The target is chorismate--pyruvate lyase from Moraxella. Its binding site is a patch of strands, loops and helices, addressed here by a 65-residue minibinder.

Target sequence: MPMDEILDHLPPKLADFVFTQGSLTARLEAHSKKPLKVEIIYQGYQPLTFAQKSQLGLPPNRPQMAWVRSVKLYGDTDAWVLAKSIFPLSSLTGSLARLKALGATPIGYVLFKKRQQLPLKRHFYRYDGQIGRQTVYDINGRKILIDELFLAAFQASLDQ

Starting binder: MTPEQDKKIKELAKALEKYGKKLLKKLKPPEGYVYEFMAEIYITKSGDVDSKEKLIPVPKEEVEQ

Modelled complex:
Amino acid sequence: MPMDEILDHLPPKLADFVFTQGSLTARLEAHSKKPLKVEIIYQGYQPLTFAQKSQLGLPPNRPQMAWVRSVKLYGDTDAWVLAKSIFPLSSLTGSLARLKALGATPIGYVLFKKRQQLPLKRHFYRYDGQIGRQTVYDINGRKILIDELFLAAFQASLDQ
Amino acid sequence: MTPEQDKKIKELAKALEKYGKKLLKKLKPPEGYVYEFMAEIYITKSGDVDSKEKLIPVPKEEVEQ
């Protein structure tokens, strides 16, 4: 699907969030007027897929393990965002190693705490009518991949 | 999960990278395909750390490089 088709018909209020630079978590909390509730769906080591290696600029012919964290973020009773964080094993060093122990803390609290992190690149997609974004950040030479799918309940919350 | 289990899981993850590389060198995929290494790490009922591994054939054109 071409990029302009993916982004067409994007409601202006939703677009405001989808194109947010910096902390999406902070924007979501401003909308909900309360801290987001985090539900951990999965945490564990998984090999990077071919697609993930391509986005991260890693050799496709070499298996690389990553720490993967998948969560639902709730601004009300229904989930607003399905977020997946992907940390190649080589990136889990120094300050980023602490991201394994986030628990119920949204990654945005830690990732953007001291300064704004600008995306190295961002790719948009559609899944089941919902818009998602995949963002690569380069944190002092350590790349991480953040995938955020904006769920139907979030779109509904913007119409109220 | 215990701290000892967490340490073993991380060590197994590193070992799986080496094992997958060896496996990809050993096994020839069908023509037009490459293998994608897949693994799942889990804790058994007895508390041991273990894994399941497999190679998934993926068409070369889907790898894009």

The site centres on the target's Y45, P47 and M65, with F50 and P63 offering further nonpolar surface and R62 and K100 carrying positive charge. All structures and binding effects described here come from a predictive model, with none measured in a laboratory. Each design modifies the template, meaning the best design so far, beginning with the starting binder.

## Design 1: I9V and A13K

With I9V and A13K, the design is predicted to bind worse. In the template's first helix, I9 rests on target Y45, and A13 on target Y45 and M65. The variant cannot be placed reliably. Trimming one nonpolar side chain or adding a long, charged one could be responsible, and neither substitution is kept.

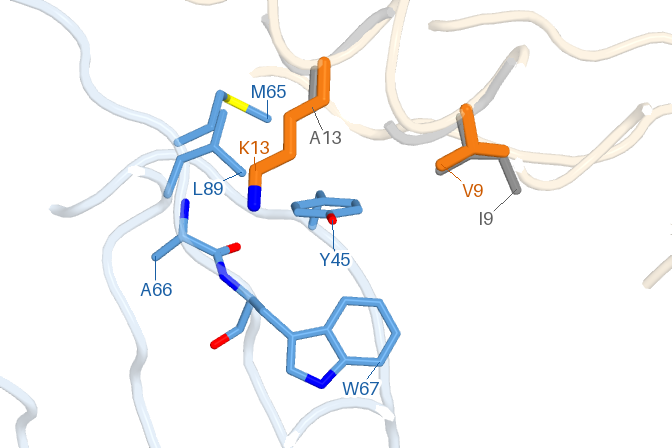
I9V and A13K overlaid on the template's pose, with old side chains gray, new ones orange and target residues, including Y45 and M65, blue. These views use one predicted model apiece and draw its polar contacts as dashes; the text follows the consensus of the predictions, so the two can differ.

## Design 2: A39P

A39P is predicted to boost binding and enters the template. Alanine in this binder loop touches target P47, while proline also reaches M65. The binder's neighbouring M38 gains contact with target P47 and T49, although its K14 leaves target L89. Proline restricts backbone motion and may hold the loop in a shape that suits this surface.

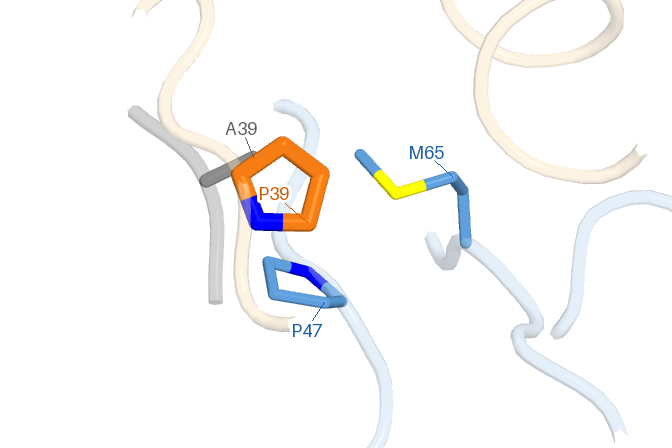
A39P beside target P47 and M65.

## Design 3: L24Y

L24Y scores far below the template. The helix leucine lies against target P63, and with tyrosine the model finds no convincing arrangement. A longer, rigid aromatic side chain may fit poorly beside this target loop.

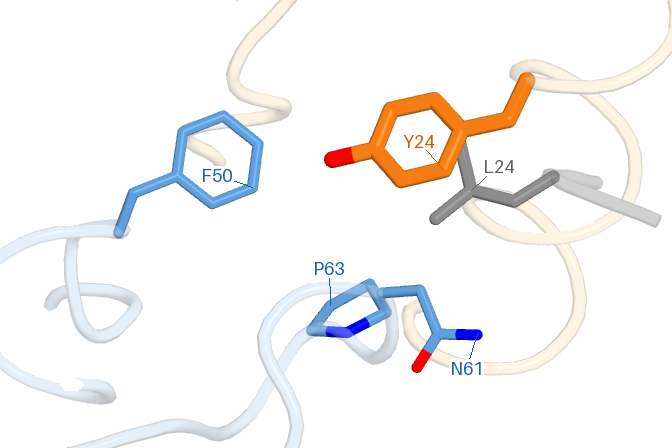
L24Y with target F50, N61 and P63.

## Design 4: A13V

The A13V design is expected to be a much weaker binder. Alanine sits against target Y45 and M65, whereas the valine variant has no dependable pose. Valine branches right next to the backbone, which may be awkward both for the helix and for packing here.

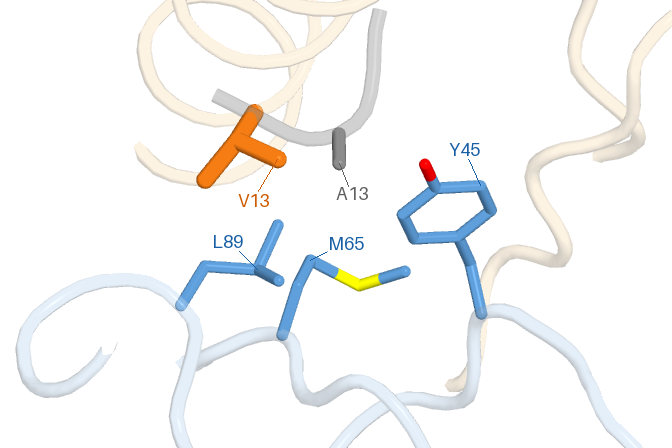
A13V near target Y45, M65 and L89.

## Design 5: E17D and E36R

Together, E17D and E36R are predicted to diminish binding sharply. The binder's E17 hydrogen-bonds to the backbone of target M65, and its E36 to that of target F50. Aspartate may fall short, and arginine cannot replace glutamate as an acceptor. The variant's placement is uncertain, and the two effects cannot be separated.

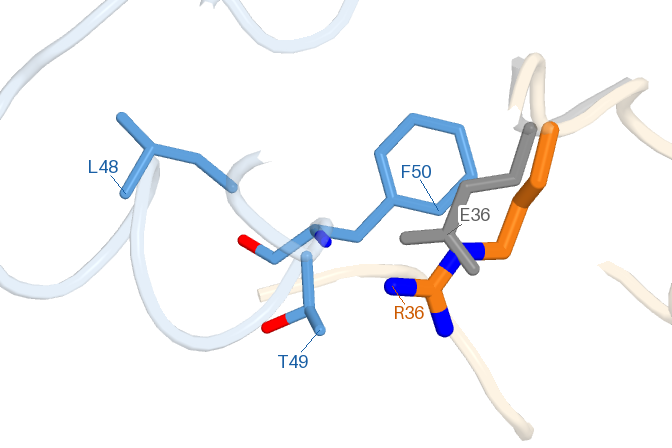
E36R overlaid on the template's pose, beside target L48, T49 and F50.

## Design 6: A13L and K21E

Combining A13L with K21E gives what is expected to be a stronger binder, and both are carried forward. Leucine keeps alanine's contacts with target Y45 and M65 and extends to L89. Where lysine only grazes target P63, glutamate packs against it and forms a salt bridge with target R62.

Elsewhere, binder K10 gains a hydrogen bond to the backbone of target L92, while binder E17 and F37 reach target P63 and M65, respectively. Fuller packing and charge pairing are both plausible contributors.

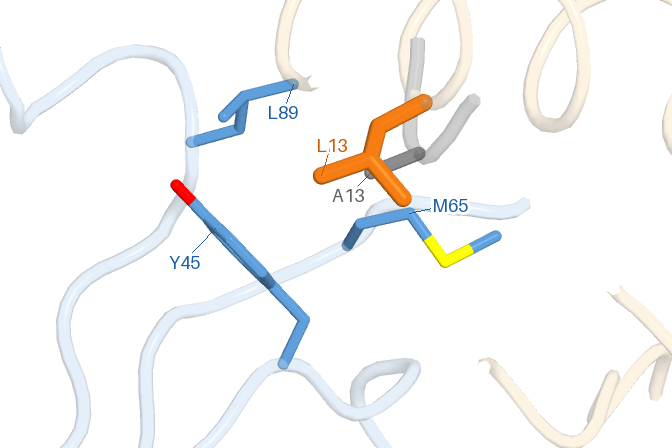
A13L among target Y45, M65 and L89.

## Design 7: M38S

M38S makes the design less likely to bind, by the model. Methionine in the binder's loop spans target P47 and T49, but serine merely brushes P47. The small polar side chain probably leaves too much of this surface uncovered.

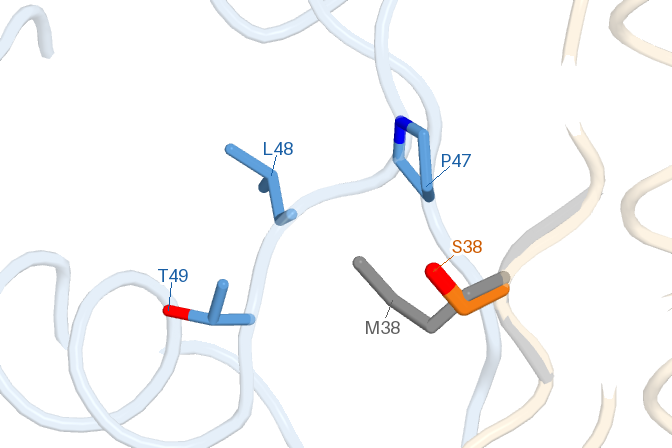
M38S alongside target P47, L48 and T49.

## Design 8: E36P and F37M

The pair E36P and F37M is predicted to bind far worse. In the binder's first strand, E36 touches target T49 and hydrogen-bonds to the F50 backbone, while binder F37 covers target P63 and M65. No reliable complex emerges for the variant. Proline removes the carboxylate and may distort the strand, and methionine lacks the flat ring, so either could contribute.

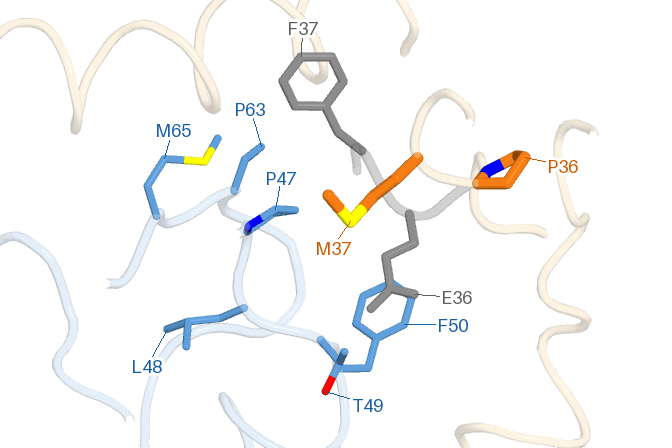
E36P and F37M overlaid on the template's pose, near target T49, F50, P63 and M65.

## Design 9: I41E and V58Y

With I41E and V58Y, the design scores well below the template. Both are binder strand positions, with I41 against target Y45 and M65, and V58 against target F50. The model cannot settle on a pose, perhaps because of a charge on nonpolar surface, a crowding ring, or both.

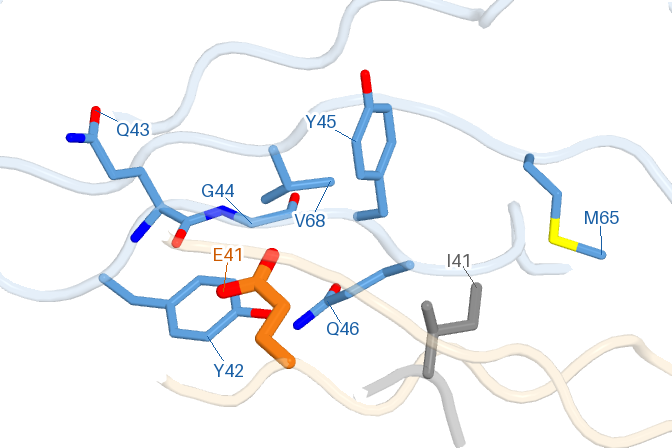
I41E overlaid on the template's pose, near target Y45, Q46 and M65.

## Design 10: E17Y and V63I

E17Y with V63I is predicted to diminish binding greatly. Binder E17 lies along target P63, Q64 and M65, and the binder's loop residue V63 meets target F50 and P60. The variant's contacts are uncertain. Losing glutamate's hydrogen bond to the target backbone is a plausible cause, though the larger isoleucine may also matter.

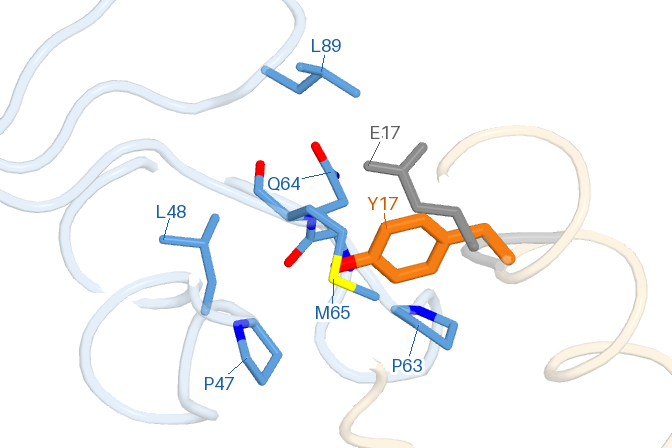
E17Y overlaid on the template's pose, beside target P63, Q64 and M65.

## Design 11: L13F

By the model, the L13F design is far less likely to bind. Leucine fits among target Y45, M65 and L89, while phenylalanine yields no trustworthy pose. Both are hydrophobic, which suggests that the ring is too large or too rigid for this space.

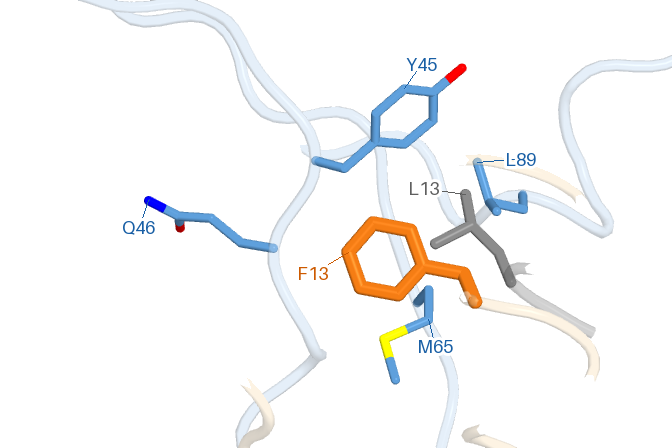
L13F with target Y45, Q46, M65 and L89.

## Design 12: K10L

The K10L design is predicted to bind better and becomes the template. Lysine in the binder's helix contacts target L89 and hydrogen-bonds to the L92 backbone. Leucine only skims target Y45 and L89, and binder L13 loses contact with target M65. These contacts do not explain the improvement.

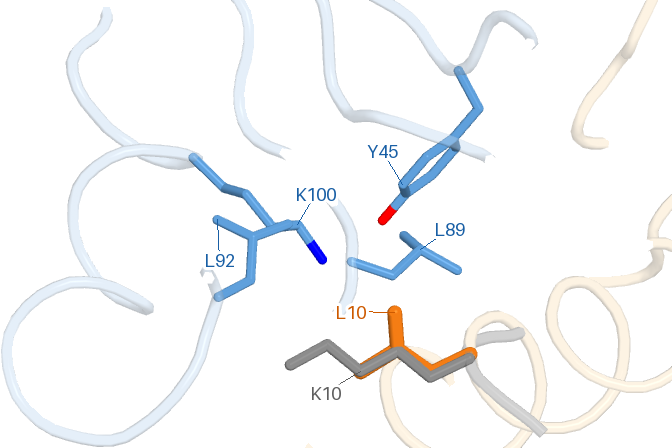
K10L near target Y45, L89, L92 and K100.

## Design 13: E17D and P39A

E17D and P39A together are expected to make a much weaker binder. One shortens the side chain that reaches the backbone of target M65, and the other removes the proline lying on target P47 and M65. No clear pose results. Design 2 favors proline over alanine, so the loss cannot be assigned to aspartate alone.

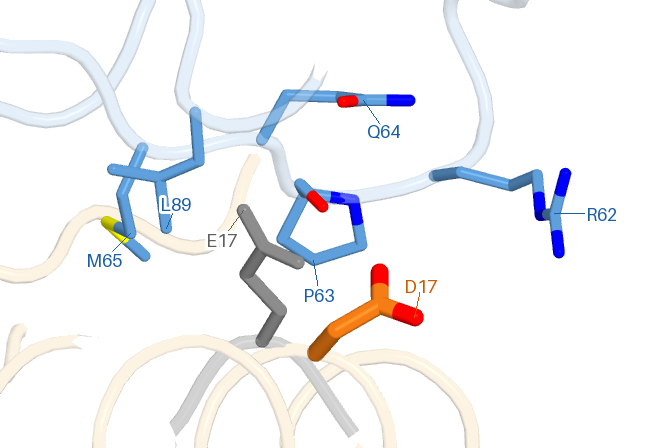
E17D overlaid on the template's pose, with target P63, Q64 and M65.

## Design 14: L13V

L13V scores far below the template. Leucine touches target Y45 and L89, whereas valine touches Y45 and M65. Along the helix, binder L16 loses target M65, and binder E17 and E21 lose target P63. As in design 4, valine's short, branched shape may disturb how the helix sits.

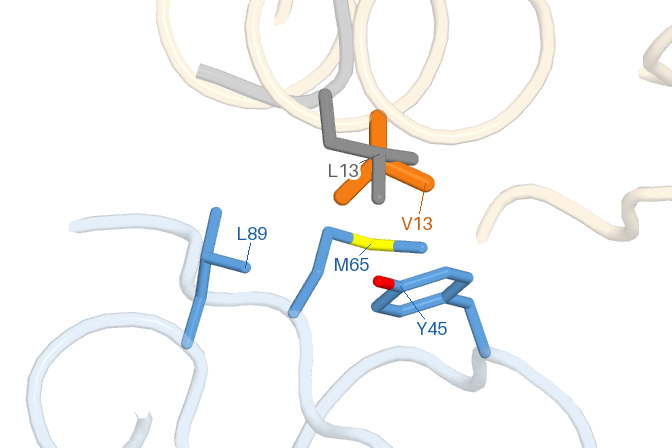
L13V beside target Y45, M65 and L89.

## Design 15: L16H

With L16H, the design is predicted to bind much worse. The helix leucine leans on target M65, and the histidine variant cannot be positioned with confidence. A polar ring is probably a poor partner for methionine's greasy side chain.

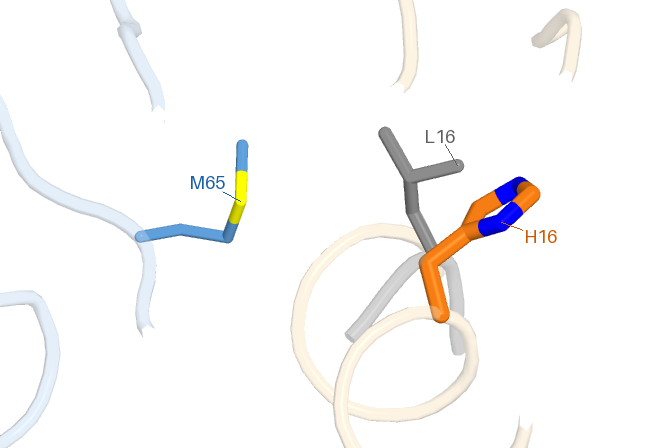
L16H next to target M65.

## Design 16: E17D and E21D

E17D plus E21D leaves the design much less likely to bind, by the model. In the template, E17 bonds to the backbone of target M65 and E21 pairs with target R62, but the variant has no reliable placement. Both substitutions preserve charge while removing a methylene group, suggesting that reach matters at one or both positions.

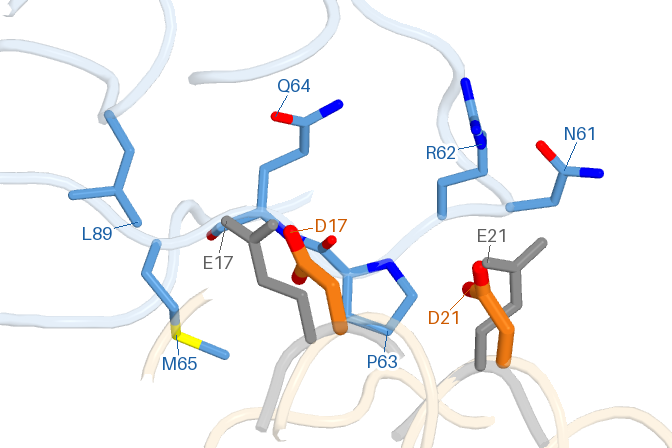
E17D and E21D overlaid on the template's pose, along target R62, P63, Q64 and M65.

## Design 17: E17K

E17K is predicted to diminish binding severely, which shows that this position matters on its own in the model. Glutamate lies along target P63 and Q64 and accepts a hydrogen bond from the M65 backbone. Lysine cannot accept that bond and brings positive charge toward the loop bearing target R62, which may explain why no credible pose appears.

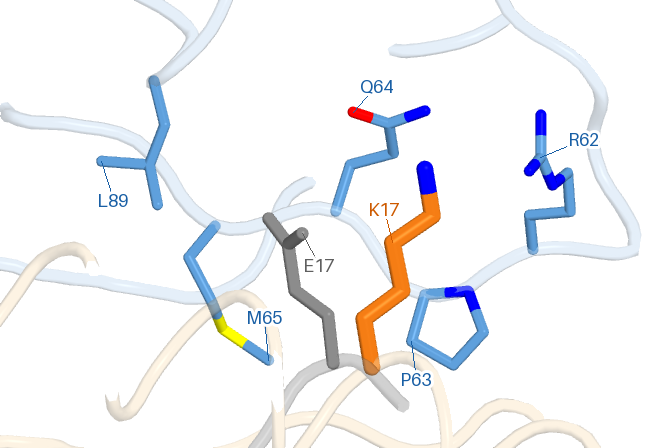
E17K overlaid on the template's pose, near target R62, P63, Q64 and M65.

## Design 18: L24Y

On the current template, L24Y is again predicted to bind far worse. This time tyrosine has a modelled position, touching target N61 and R62 as well as leucine's partner, P63. However, binder E17, F37 and I41 lose target P63, M65 and Q46, respectively. Although binder L10 and L13 gain some packing, accommodating the ring seems to loosen other parts of the interface.

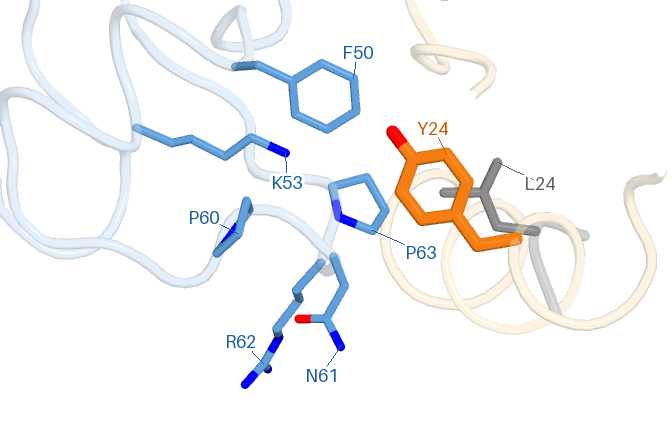
L24Y with target F50, N61, R62 and P63.

## Design 19: E21K

E21K scores far below the template. Glutamate's salt bridge with target R62 gives way to a lysine close to that same positive charge, so repulsion is a likely cause. Binder I43 also loses target Y45, while binder L13 regains target M65. This reversal isolates one substitution from design 6 and supports a contribution from the glutamate itself.

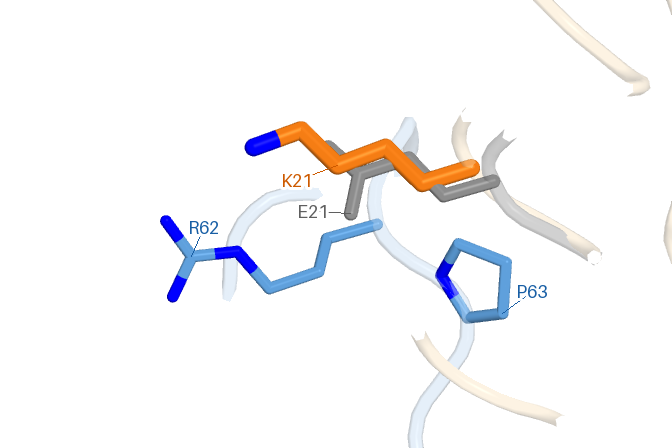
E21K beside target R62 and P63.

## What the target wants

The best overall is design 12, which carries K10L, A13L, K21E and A39P. It has a confidently modelled interface and is expected to be a much stronger binder than the starting sequence.

Final binder: MTPEQDKKILELLKALEKYGEKLLKKLKPPEGYVYEFMPEIYITKSGDVDSKEKLIPVPKEEVEQ

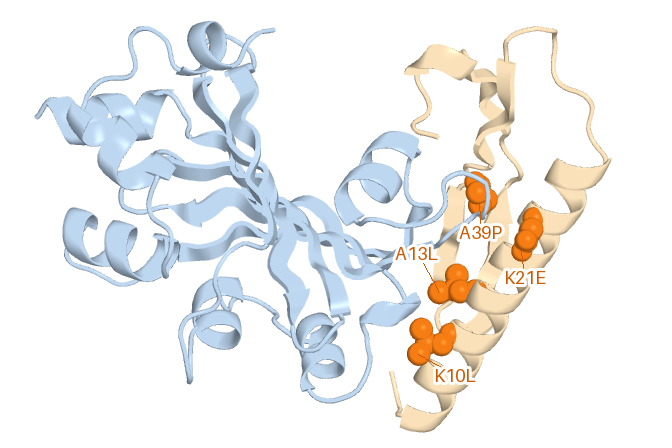
The whole final complex, with the target pale blue, the binder pale orange and side chains that differ from the start as orange spheres.

On the binder's helix, the predictions favor leucine at 13, 16 and 24, facing the target's nonpolar Y45, L89, M65 and P63. They favor glutamate at 17, to reach the backbone of target M65, and at 21, to pair with target R62. Leucine is also preferred to lysine at 10, for reasons that remain unclear.

In the binder's loop, methionine at 38 and proline at 39 are favored over target P47. The predictions also support retaining the binder's E36 for its hydrogen bond and its nonpolar I9, F37, I41, V58 and V63 for packing, although the evidence for these comes only from paired substitutions.

The choices to avoid, by the model, are valine or phenylalanine at binder position 13, histidine at 16, lysine at 17 or 21, tyrosine at 24, serine at 38, and shortening E17 and E21 together. This target appears to need side chains of suitable length and shape as well as suitable charge and hydrophobicity.